Nanobody variants against a Gastranaerophilales antitoxin

A phenylalanine on one strand of the target lay among side chains from the starting nanobody's framework and all three CDR loops. The target was an antitoxin from unclassified Candidatus Gastranaerophilales, possibly just one domain of it. All structures and outcomes here were computed, not measured.

Target: MKTRFYYQIDYIDENGFANYIDTFCENKLKKAKKHWKILSLAQACISRDTYFVLDMYSYQEDETGLAIDDTDEWIKQILPERK

Starting nanobody: QVQLQESGGGLVQAGGSLRLSCAASGSTSKFYSMGWYRQAPGKEREFVAAITIAGITNYADSVKGRFTISRDNAKNTVYLQMNSLKPEDTAVYYCAVLDFRYSNTIYWGQGTQVTVSS

That phenylalanine was target F17. Numbering is sequential along each chain, not by an antibody scheme, and all changes were made in the binder.

1. Y32E/N58G. In CDR1, Y32 lay against target I12, A18 and D55, hydrogen bonding to D55, while N58 in CDR2 touched target N15 and G16. Of the two designs, the starting one was predicted to be by far the better binder. The variant had no reliable pose. A carboxylate near target D55 may have been repelled, though the loss of the N58 side chain could also have mattered.

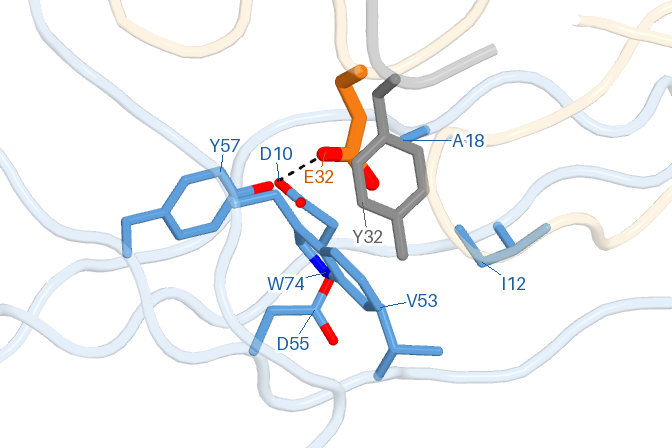
Y32E near target I12, A18 and D55, with the old side chain in gray, the new in orange and target residues in blue. These views use one predicted model apiece and draw its polar contacts as dashes; the discussion ignores those that don't recur across predictions.

2. S27I/S33D/L98A. S27 had no steady contact, S33 hydrogen bonded to the backbone of target G16 and A18, and both S33 and CDR3's L98 touched target F17, with L98 also reaching A18. The variant was predicted to bind much less tightly. No dependable pose emerged. Adding charge and removing bulk beside target F17 were both plausible causes.

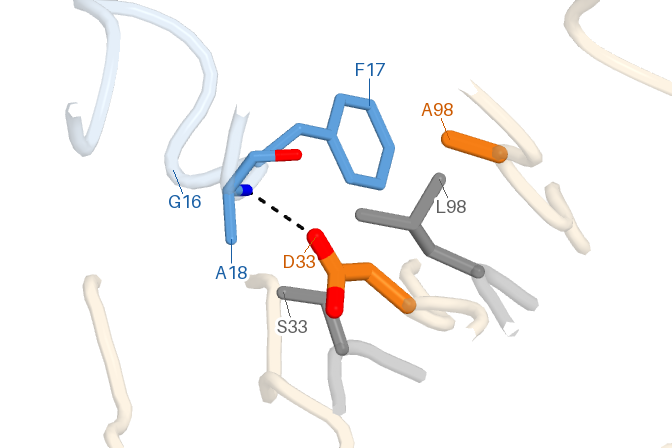
S33D and L98A with target G16, F17 and A18.

3. K30Y. K30, in CDR1, only grazed target D72. The computed consequence for binding was a loss. The tyrosine rested against D72, perhaps a poor exchange for a positive charge near an acidic loop.

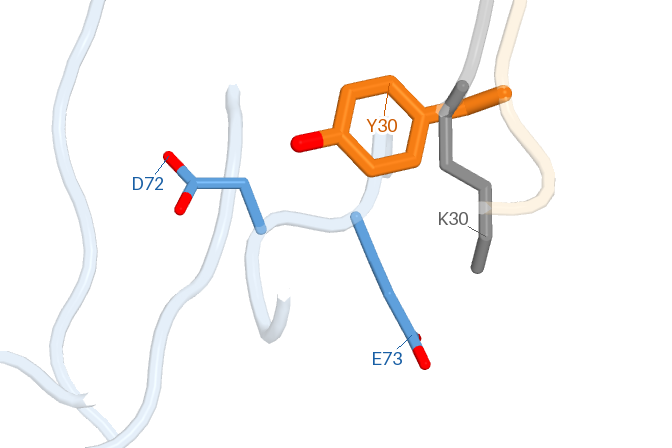
K30Y beside target D72 and E73.

4. K30Y/L98N. The same lysine was replaced, along with the leucine that lay against target F17 and A18. Modelled binding strengthened, and this variant became the running best. Y30 touched target D72 and E73. N98 stayed against target F17 and hydrogen bonded to the backbone of A18, a bond that S33 gave up. Since K30Y alone had lost ground, L98N made the difference, at least alongside Y30, probably because its amide suited the target's backbone.

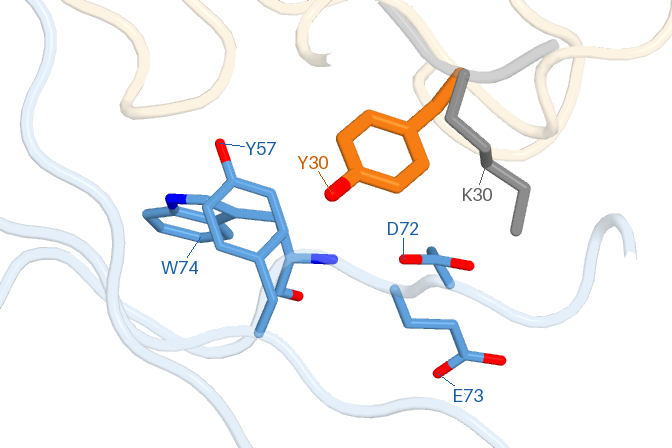
K30Y with target Y57, D72, E73 and W74.

5. Y30Q/A54F/N98T. Y30 touched target D72 and E73, A54 in CDR2 met target W74 and bonded through its backbone to R82, and N98 bonded to target A18. Against the running best, predicted binding was weaker. Q30 bonded to the backbone of target W74, and F54 spread over target V53, W74, Q77 and R82. T98 lost the A18 bond, which returned to S33. That loss may have outweighed the new contacts, but no change was tested alone.

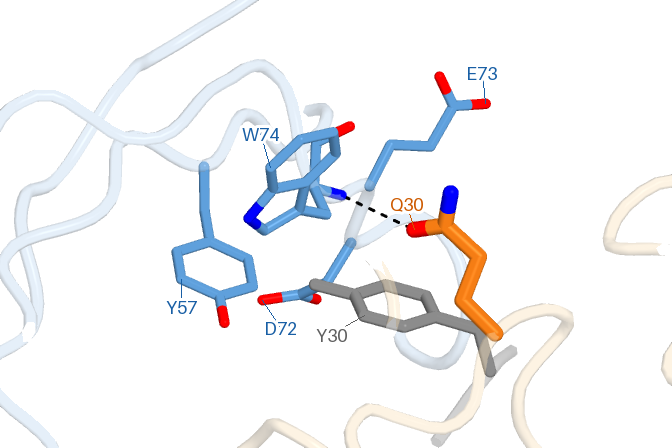
Y30Q with target D72, E73 and W74.

6. S29R. S29, in CDR1, brushed target D70. Neither design was predicted to be the better binder. R29 formed a salt bridge with target E73, possibly too exposed to water to add much.

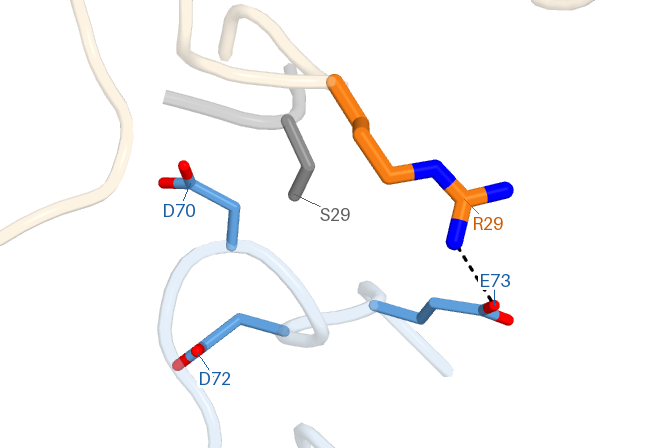
S29R near target D70, D72 and E73.

7. S29N. The same serine, with its faint contact to target D70, became an amide. The variant was expected to bind about as tightly as the running best. N29 made no steady contact, so with the arginine result, this side chain seemed to matter little.

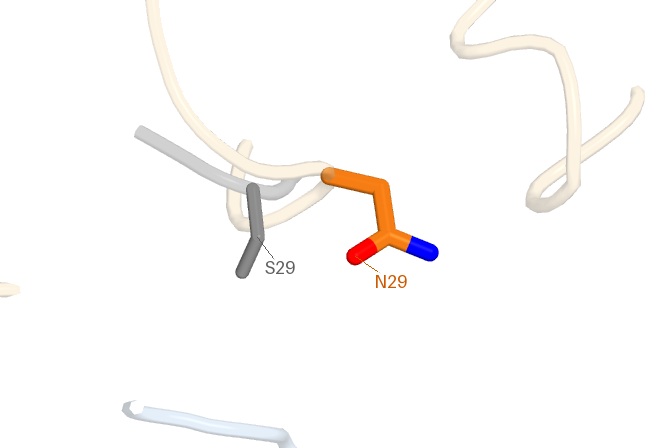
S29N with the old binder laid onto the new pose and no target residue close enough to draw.

8. I56T. I56, in CDR2, rested against target R82. The computed result was a gain in binding, and T56 was carried forward. It hydrogen bonded to R82, while A54 picked up target Q77. A small hydroxyl probably suited the charged arginine better than a purely hydrocarbon side chain.

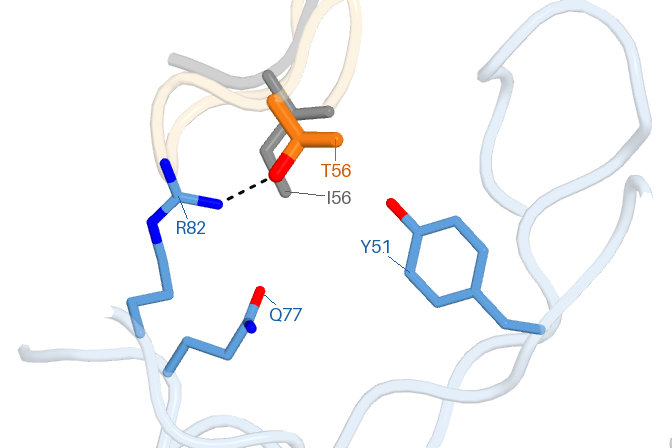
I56T with target Y51, Q77 and R82.

9. N98P. N98 touched target F17 and bonded to the backbone of A18. Modelled binding weakened sharply. Proline kept the F17 contact but could not donate the hydrogen bond. Binder Y37 also lost its bond to target N15, and A96 left target F17, suggesting that the rigid ring disturbed the surrounding fit.

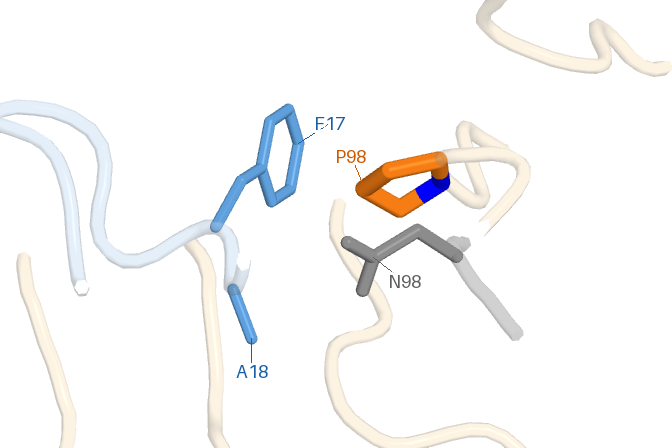
N98P with target F17 and A18.

10. T52Y. T52, in CDR2, made only glancing contact with target G16 and Y51. Predicted binding was far weaker than for the running best. The variant had no trustworthy pose, perhaps because there was no room for an aromatic ring.

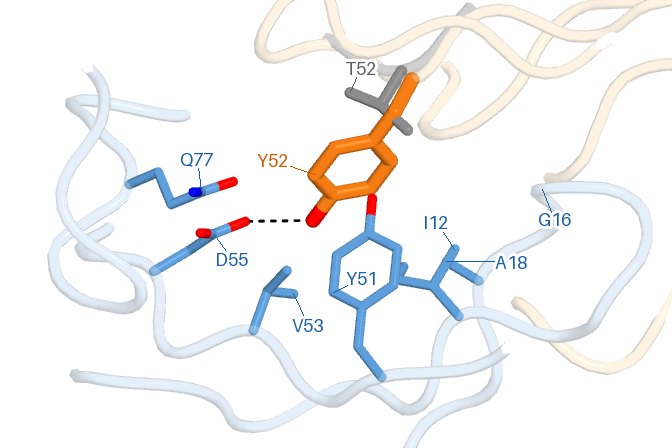
T52Y among target I12, G16, Y51 and Q77.

11. Y102F. Y102, in CDR3, lay against target Y20. The predictions favored neither design. F102 had no steady contact, and the salt bridge of binder R101 moved from target D72 to D70. The tyrosine side chain apparently contributed little.

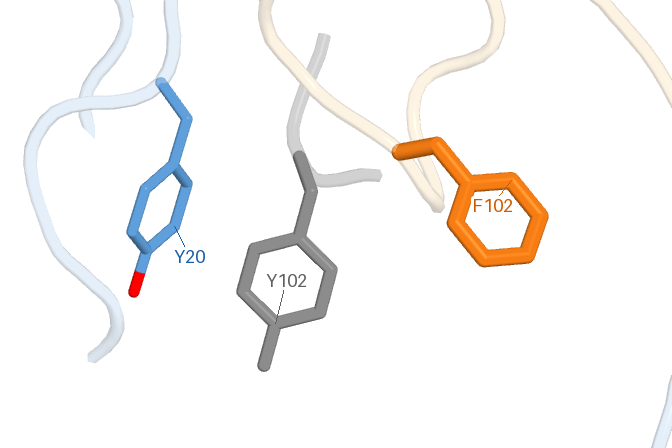
Y102F beside target Y20.

12. T28D/Y32W. T28 skimmed target D70, and Y32 still met target I12 and A18 and bonded to D55. The variant was predicted to bind far less tightly. It found no reliable pose. Tryptophan was bulkier and lacked the hydroxyl, while D28 brought negative charge toward an acidic loop, so either could have been responsible.

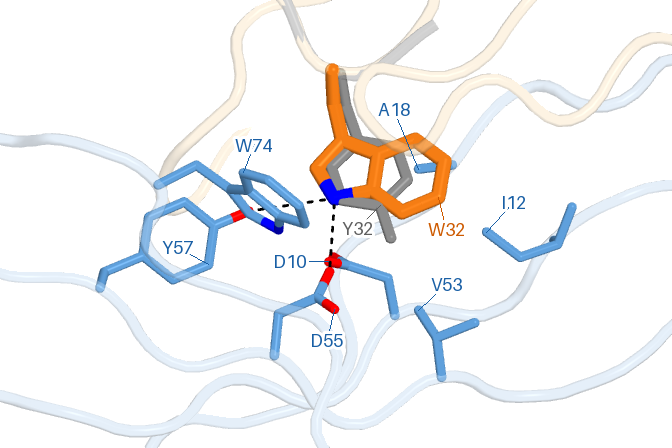
Y32W among target I12, A18, D55 and Y57.

13. F100V. F100, in CDR3, touched target Y57 and D72 and bonded through its backbone to Q8. The change made little difference to computed binding. V100 met target D10 and A18 instead, and binder Y30 took up the contact with target Y57. The phenyl ring seemed dispensable.

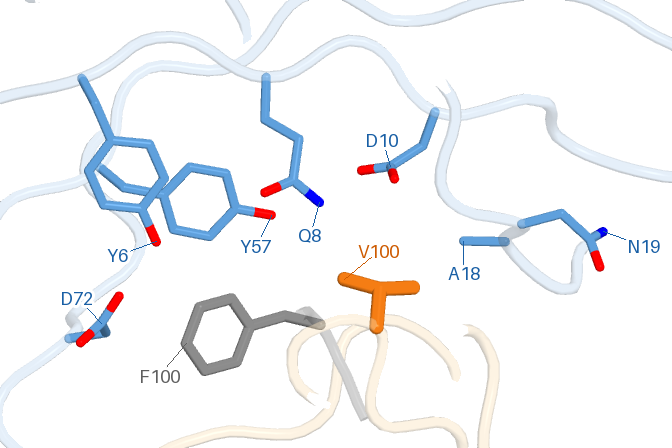
F100V with target Q8, D10, A18, Y57 and D72.

14. F31I/F100R/I106L. F31 had no steady contact, F100 met target Q8, Y57 and D72, and I106 in CDR3 touched target F17. Modelled binding strengthened greatly, and all three changes entered the running best. R100 kept the Q8 backbone bond and the Y57 contact, added hydrogen bonds to target Y6 and Q8, and took over the D72 salt bridge from binder R101. Y30 gained a hydrogen bond to target D72. I31 made no steady contact, and L106 stayed on target F17. The arginine's polar network was the likeliest explanation, though it was never tested alone.

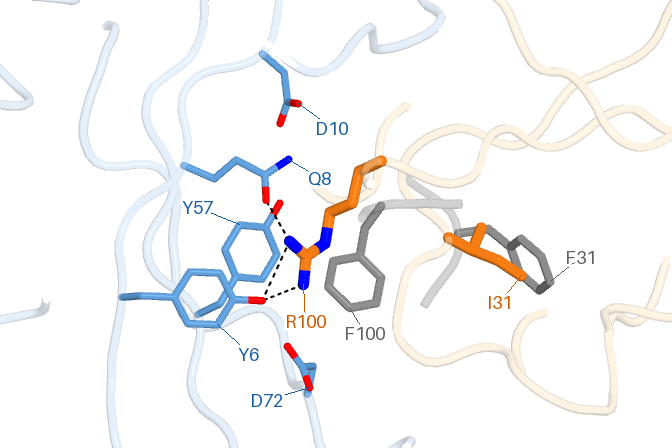
F100R and F31I with target Y6, Q8, Y57 and D72.

15. S33V/T52I. S33 bonded to the backbone of target G16 and touched F17, while T52 grazed target G16 and Y51. Against the running best, predicted binding was weaker. V33 touched target F17 and A18 without the hydrogen bond, I52 made only faint contacts, and N98 no longer rested against F17 or A18. Replacing two hydroxyls with hydrocarbon may have cost both bonding and fit.

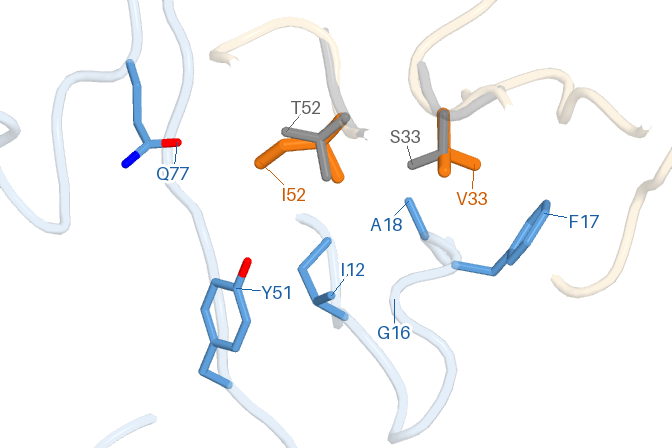
S33V and T52I with target G16, F17, A18 and Y51.

16. S103F. S103, in CDR3, touched target N19 and bonded to the backbone of Y20. Neither design came out ahead in predicted binding. F103 lay against target Y11 and N19, and the added surface perhaps offset the lost bond.

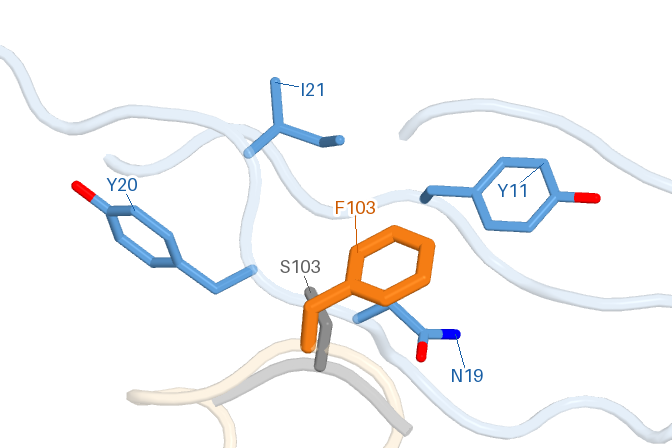
S103F with target Y11, N19 and Y20.

17. N98K/N104S/L106T. N98 and L106 both touched target F17, N98 bonded to the backbone of target A18, and the N104 backbone bonded to target N19. The variant was expected to bind less tightly. K98 bonded to N19 in place of A18, S104 and T106 made no steady contact, and Y102 lost its backbone pairing with target Y20. CDR3 seemed to have loosened along this strand, with no single change isolated as the cause.

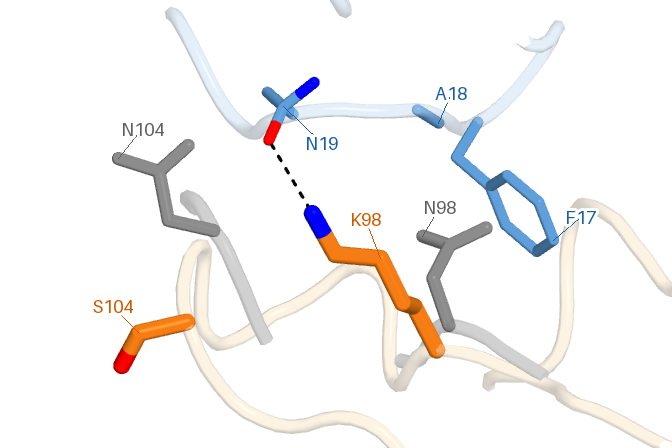
N98K and N104S with target F17, A18 and N19.

The overall best was variant 14, carrying K30Y/F31I/I56T/L98N/F100R/I106L. It had a confidently modelled interface and was predicted to bind far better than the start.

Final nanobody: QVQLQESGGGLVQAGGSLRLSCAASGSTSYIYSMGWYRQAPGKEREFVAAITIAGTTNYADSVKGRFTISRDNAKNTVYLQMNSLKPEDTAVYYCAVNDRRYSNTLYWGQGTQVTVSS

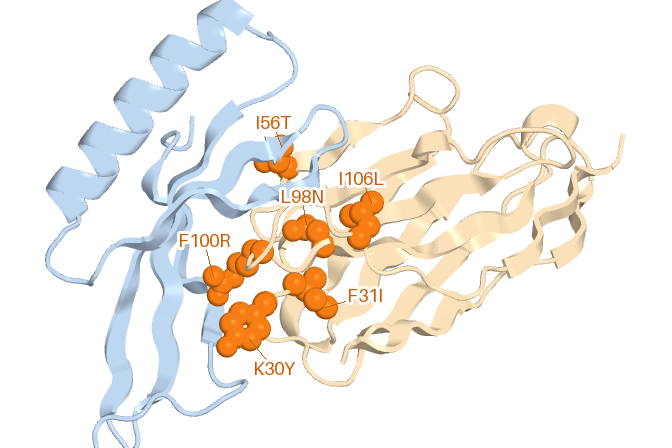
The final complex, with the target in pale blue, the binder in pale orange and side chains that differ from the start as orange spheres.

The predictions favored a binder that surrounded target F17, here with S33, Y37, F47, A50, N98 and L106, while hydrogen bonding to the neighboring backbone. That meant small polar donors, S33 for target G16 and N98 for target A18, with binder positions 102 to 104 following target N19 and Y20. Tyrosine at 32 suited the mixed patch of target I12, A18 and D55, and arginine at 100, as part of a combined change, suited target Y6, Q8, Y57 and D72. In CDR2, I53 and A54 covered target W74. Threonine was favored over isoleucine at 56, although its bond to target R82 was not among the final contacts.

The side chains at 29, 102 and 103 tolerated the replacements tried, and extra contacts alone did not improve predicted binding. The clearest things to avoid were proline at 98 and tyrosine at 52. Replacing Y32 or S33 also fared badly, though only ever alongside other changes.